# Reshaping a nanobody against an Fe2+/Zn2+ uptake regulation protein

The surface this nanobody covers combines a short strand, neighboring helices and loops, with charged and hydrophobic side chains close together. It belongs to an Fe2+/Zn2+ uptake regulation protein from Lachnospiraceae, possibly represented here by a single domain. Nothing has been tested at the bench: all structures and changes in binding are computed.

Target sequence: MSQEQVLKLLQDNGKRITQQRKILVDVILNGQWECCKEIYYEAAKRDLSIGMATVYRMMTTLEEIGVIERRCVFCIKENRDCIPK

Starting nanobody: QVQLQESGGGLVMTGGSLRLSCAVSGRTFSINFIAWFRQAPGKEREFVSGMSWNRDRTYSADSVKDRFTISRDKTKNTVYLQMNSLKPEDTAVYYCAADGPYEYIIKFRPESYAYWGQGTQVTVSS

Numbering runs sequentially along each chain and follows no antibody scheme. The binder's CDR3 loop pairs backbone to backbone with the target between V67 and R71, while CDR1 and CDR2 touch target E63 and E69 to R71. Each step mutates the parent sequence, meaning the best design so far, and is compared with it.

## Step 1: Y to K at position 102, K to I at position 107

These two CDR3 mutations are expected to enhance affinity, and both enter the parent sequence. Binder K102 stays against target E34 but gives up the tyrosine's contacts with Q32 and R71. Binder I107 loses the lysine's salt bridge to target E69 and two hydrogen bonds, yet keeps its backbone pairing with V67 and lies along G66 to E69. Binder Y59 now hydrogen-bonds to target E69, perhaps compensating.

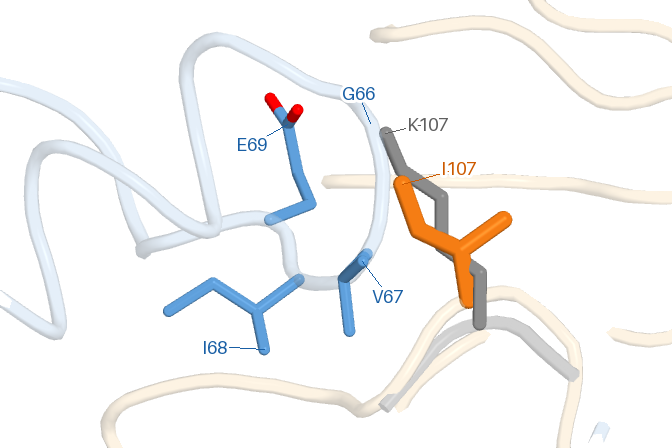
K to I at position 107 beside target G66 to E69, with the old side chain gray, the new one orange and target residues blue. Here and below, any dashes link polar atoms that lie close in one sampled model; the discussion ignores those that don't recur across predictions.

## Step 2: F to Y at position 33, N to F at position 54, I to Y at position 106

The design scores far below the parent sequence and is dropped. Previously, binder F33 in CDR1 touched target E69, I106 in CDR3 touched target L29, and N54 in CDR2 had no steady partner. All three grow, so crowding is possible, but the model cannot place the binder reliably.

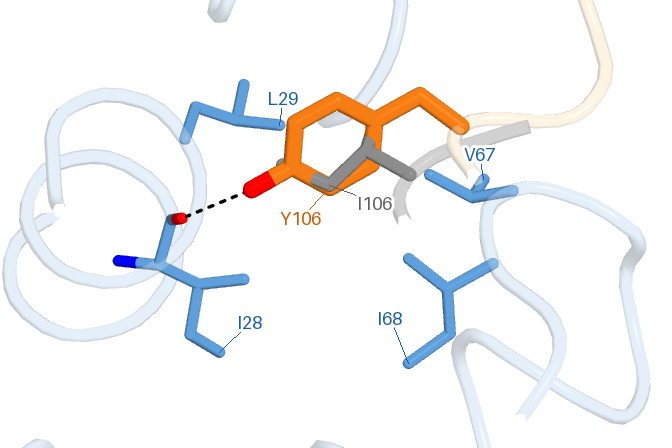
I to Y at position 106 with target I28, L29, V67 and I68.

## Step 3: F to W at position 33, P to F at position 101, Y to R at position 104

This trio is computed to be highly unfavorable and is discarded. Binder F33 lay against target E69, and P101 in CDR3 only grazed R71. Binder Y104 rested among target I39, M59, I68 and R70, a mostly hydrophobic setting that probably suits arginine poorly. No trustworthy complex emerges to confirm this.

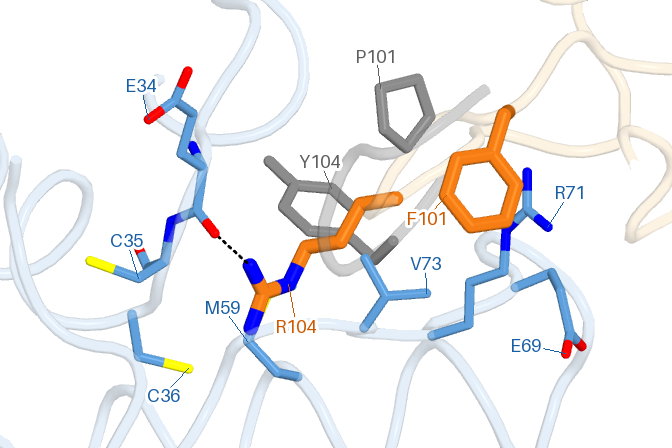
Y to R at position 104 and P to F at position 101, with target residues including M59, E69 and R71.

## Step 4: N to M at position 32, E to R at position 103

Predicted affinity falls, so the parent sequence stays. In CDR1, methionine spreads over target E69 to R71 but cannot make the asparagine's hydrogen bond to the R70 backbone. In CDR3, R103 keeps its pairing with target R71 while leaving C35 for the I83 backbone. Binder Y59 also loses its bond to target E69. Either mutation could be responsible.

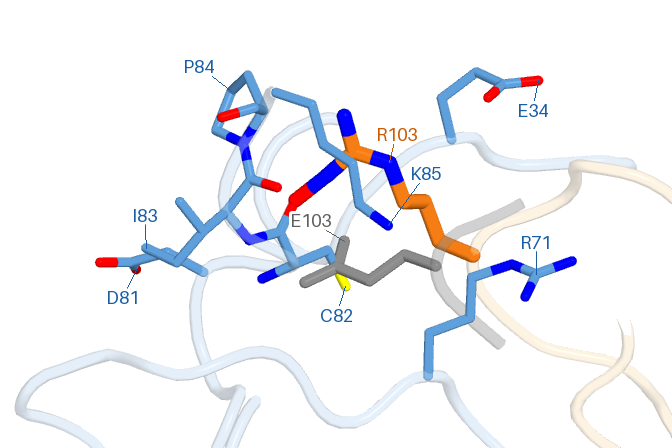
E to R at position 103 with target E34, R71 and D81 to K85.

## Step 5: Y to L at position 104, I to V at position 107

The pair scores below the parent sequence and is set aside. Binder L104 still reaches target M59 and I68, but no longer I39 or R70. Binder V107 holds the pairing with target V67 while losing touch with E69. Both side chains remain hydrophobic but shrink, so thinner packing is a plausible cause.

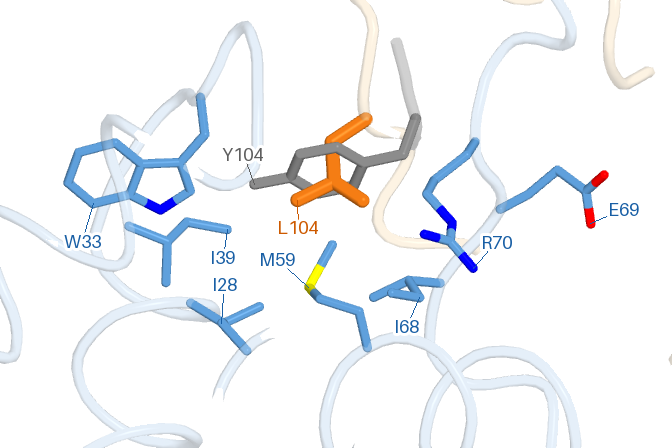
Y to L at position 104 with target residues including I39, M59, I68 and R70.

## Step 6: N to P at position 32, K to Y at position 102, E to K at position 103

Together these are expected to reduce affinity, and none is kept. Binder Y102 moves to target Q32 and W33, and K103 gains a salt bridge to target D81. Binder P32, however, loses the hydrogen bond to target R70, and nearby S30 loses its bond to R71. The new charge pair may not repay the looser CDR1.

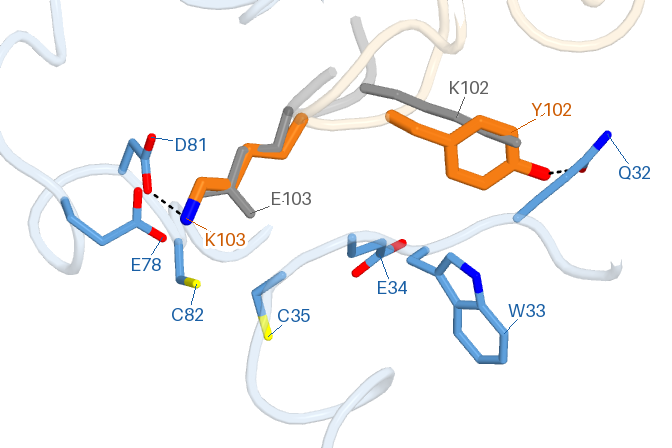
E to K at position 103 and K to Y at position 102, with target Q32 to C35 and D81.

## Step 7: Y to Q at position 59, P to A at position 101

The result scores about level with the parent sequence, which is retained. In CDR2, Q59 merely brushes target I65 and G66, whereas tyrosine rested on G66 and bonded to E69. Binder A101 is as marginal to target R71 as proline was. Neither original side chain appears essential here.

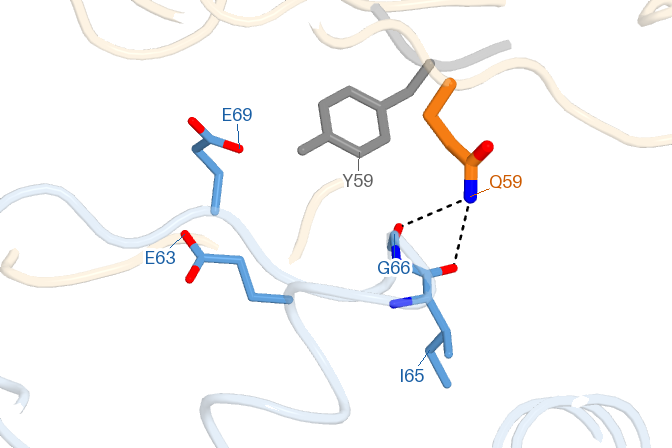
Y to Q at position 59 with target E63, I65, G66 and E69.

## Step 8: E to R at position 103, I to L at position 106, R to K at position 109

This CDR3 combination is computed to be favorable and becomes the parent sequence. Binder R103 trades target C35 for E34 and R70, placing a positive side chain by an acidic one. Binder L106 extends its hydrophobic contact from target L29 to I28 and I68, while K109 largely lets go of L29. Binder Y104 leaves target I39 but gains packing and backbone pairing with W33. Since R103 also appeared in the unfavorable step 4, its companions evidently matter.

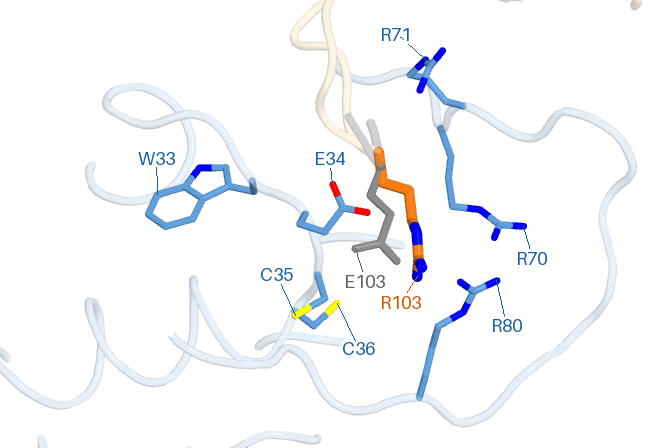
E to R at position 103 with target W33 to C36, R70 and R71.

## Step 9: N to S at position 32

On its own, this mutation is expected to enhance affinity, and it is carried forward. Binder S32 touches target R71 and hydrogen-bonds to the C72 backbone, just as asparagine does in the parent sequence. The contacts therefore do not explain the gain, though a smaller polar side chain may fit more easily.

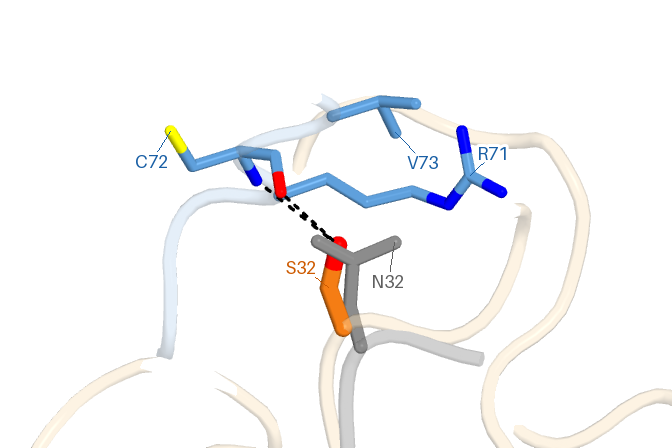
N to S at position 32 with target R71, C72 and V73.

## Step 10: R to Y at position 103, Y to S at position 104

The variant scores far below the parent sequence and is rejected. Binder R103 had engaged target E34 and R70, while Y104 spanned W33 to C35, M59, I68 and R70. Serine is probably too small to cover that surface, although the binder's placement is too uncertain to interpret.

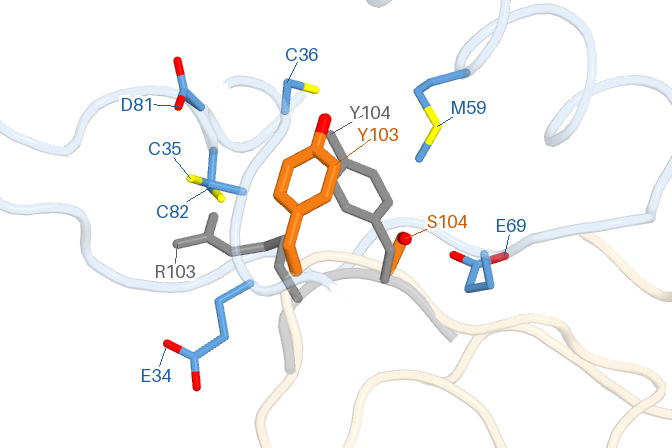
R to Y at position 103 and Y to S at position 104, with target residues including E34, C35 and M59.

## Step 11: R to Q at position 103, F to Y at position 108

Affinity is expected to drop sharply, leaving the parent sequence in place. Binder Q103 keeps its pairing with target R71 but abandons W33, E34 and R70 for D81, and neighboring K102 leaves target Q32 and W33. Binder Y108 keeps target M1 and adds V67. Release of the target's Q32 to E34 loop is the likelier cost.

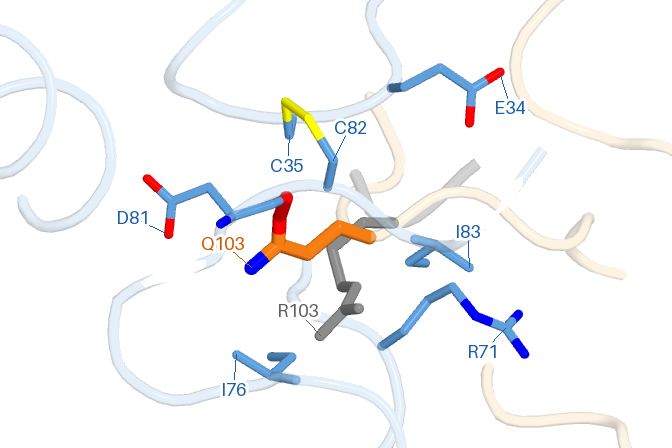
R to Q at position 103 with target residues including E34, R71 and D81.

## Step 12: Y to L at position 104

This single mutation is computed to be strongly unfavorable and is not adopted. Binder L104 retains target W33, M59 and I68 but loses the tyrosine's reach to E34, C35 and R70. Adjacent R103 also loses its hydrogen bond to target E34 and its contact with R70. Hydrophobicity alone seems insufficient: the broad aromatic ring probably fills this site and steadies the loop.

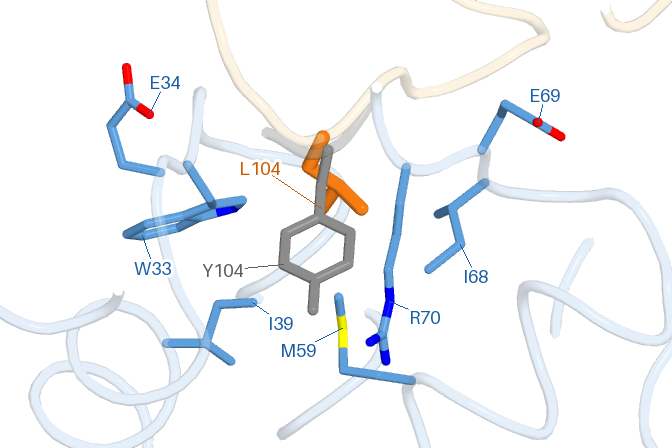
Y to L at position 104 with target residues including W33, E34, M59 and R70.

## Step 13: R to H at position 55, L to I at position 106, R-free CDR3 tip unchanged except K to P at position 109

These mutations score far below the parent sequence and are left behind. Binder R55 in CDR2 had formed a salt bridge with target E69, which the shorter, mostly neutral histidine is unlikely to preserve. Binder L106 had covered target I28, L29 and I68, and proline could constrain the loop at the lightly engaged position 109. Without a dependable complex, the causes remain open.

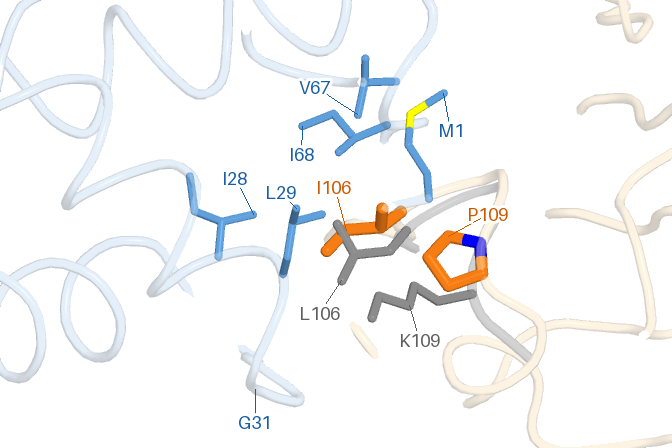
L to I at position 106 and K to P at position 109, with target residues including M1, I28, L29 and I68.

## Step 14: F to L at position 33, D to N at position 99

The new design scores above the parent sequence and replaces it. Binder L33 touches target E69 as phenylalanine did. In CDR3, N99 gives up the aspartate's salt bridge to target R71, and binder S30 and G100 lose their hydrogen bonds to that residue. In exchange, binder K102 bonds to target R71, S112 bonds to Q32, and I107 touches G66. The loop may settle better, but the contacts offer no clear explanation.

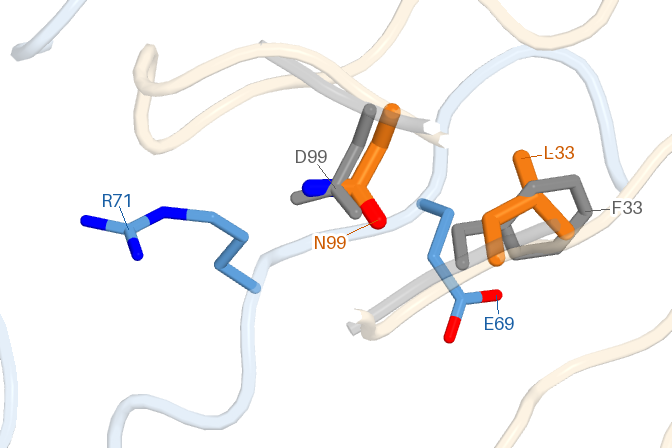
F to L at position 33 and D to N at position 99, with target E69 and R71.

## Step 15: Y to D at position 104, I to D at position 107

A large reduction in affinity is predicted, and the parent sequence stands. Binder Y104 had covered a surface including target W33, M59 and I68, while I107 lay along G66 to E69. Aspartates would bring negative charge to hydrophobic patches flanked by target E34 and E69. That mismatch is an inference, since no reliable binding mode is found.

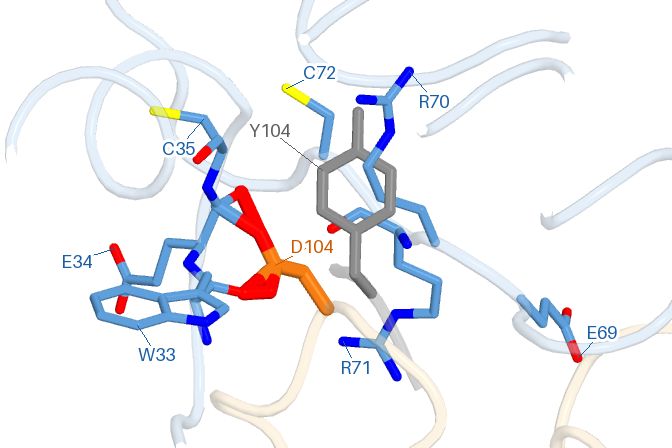
Y to D at position 104 with target W33 to C35 and E69 to C72.

## Step 16: R to Y at position 103, Y to E at position 104

The combination is computed to be very unfavorable and is discarded. Binder Y103 loses the arginine's salt bridge to target E34 but takes over part of the old Y104 site, including C35, M59 and R70. Binder E104 keeps its backbone pairing with target W33, yet otherwise touches only I28 and M59. Shifting the ring by one position apparently cannot offset an acid in hydrophobic surroundings.

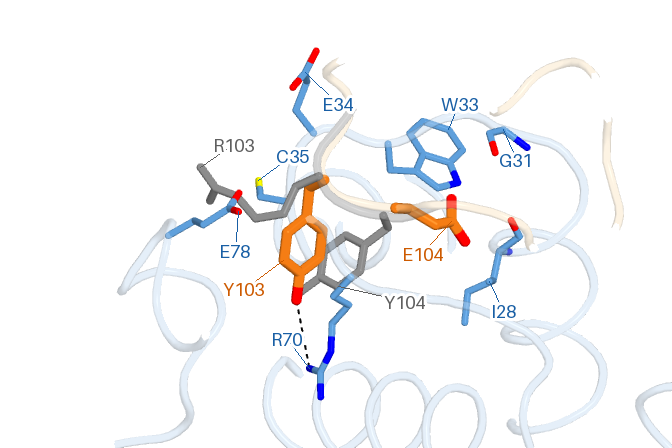
R to Y at position 103 and Y to E at position 104, with target residues including I28, W33, E34 and R70.

## Step 17: S to F at position 52, I to V at position 105

This pair scores far below the parent sequence and is not retained. In CDR2, F52 presses against target E69 where serine donated a hydrogen bond. In CDR3, V105 keeps its backbone pairing with target E69 but loses the packing, as does binder L33. Covering a carboxylate while removing a polar partner is probably costly.

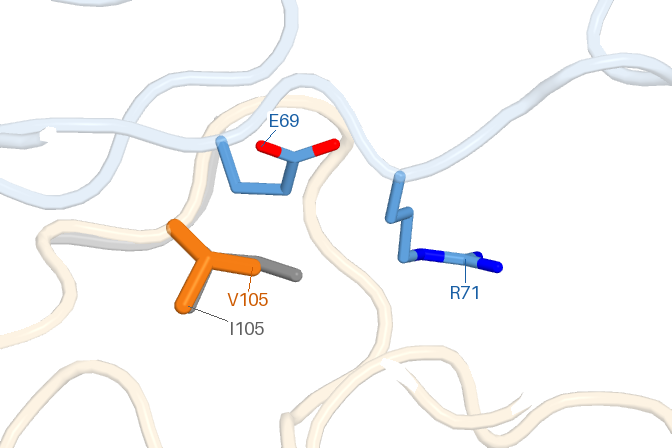
I to V at position 105 with target E69 and R71.

## Step 18: I to R at position 105, L to W at position 106

These mutations are expected to reduce affinity greatly, so the parent sequence is unchanged. Binder I105 had paired with target E69, and L106 had nestled against I28 and L29. Arginine might seem a match for the glutamate, but two bulky replacements could disrupt the strand pairing. The model yields no convincing complex to check.

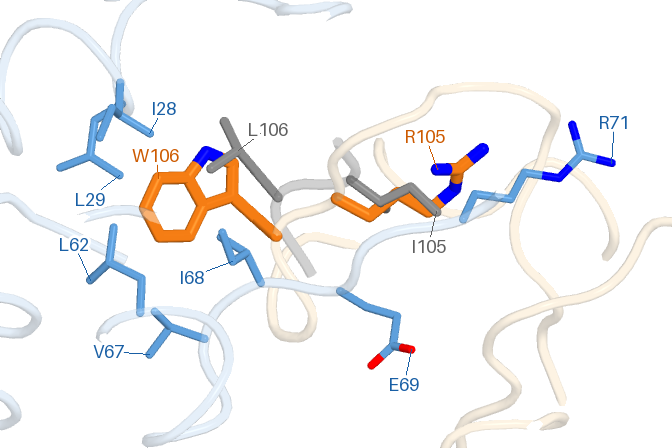
L to W at position 106 and I to R at position 105, with target residues including I28, L29, E69 and R71.

## The resulting design

The best design comes from step 14 and also carries the mutations of steps 1, 8 and 9. It scores far above the starting nanobody, and its interface is predicted with confidence.

Final nanobody: QVQLQESGGGLVMTGGSLRLSCAVSGRTFSISLIAWFRQAPGKEREFVSGMSWNRDRTYSADSVKDRFTISRDKTKNTVYLQMNSLKPEDTAVYYCAANGPKRYILIFKPESYAYWGQGTQVTVSS

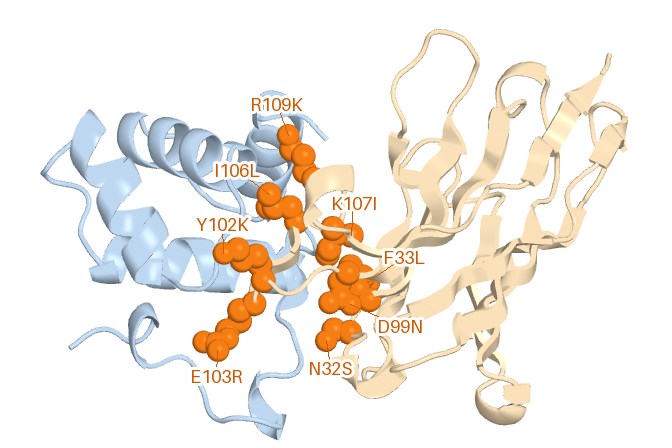
The whole final complex, with the target pale blue, the binder pale orange and side chains that differ from the start as orange spheres.

## What this target wants from a binder

The predictions favor a CDR3 whose positions 103, 105 and 107 pair with the backbone of target R71, E69 and V67. The clearest side-chain preference is binder Y104, spread across target W33, M59, I68 and R70. Every design replacing it scores lower, even with leucine as the only mutation.

Around this core, the favored design has medium aliphatic residues at 105 to 107, with L106 against target I28 and L29. It has positive residues at 102 and 103 near target E34, and hydrogen-bonding S52 beside target E69. These preferences come from combined mutations and are less certain. Serine at binder position 32, beside target R71, is favorable by itself.

The predictions argue against small or charged residues at 104, and more tentatively against an acid at 107 or added bulk at 33, 52, 105 and 106. Salt bridges alone are a poor guide, since two favorable steps each give one up.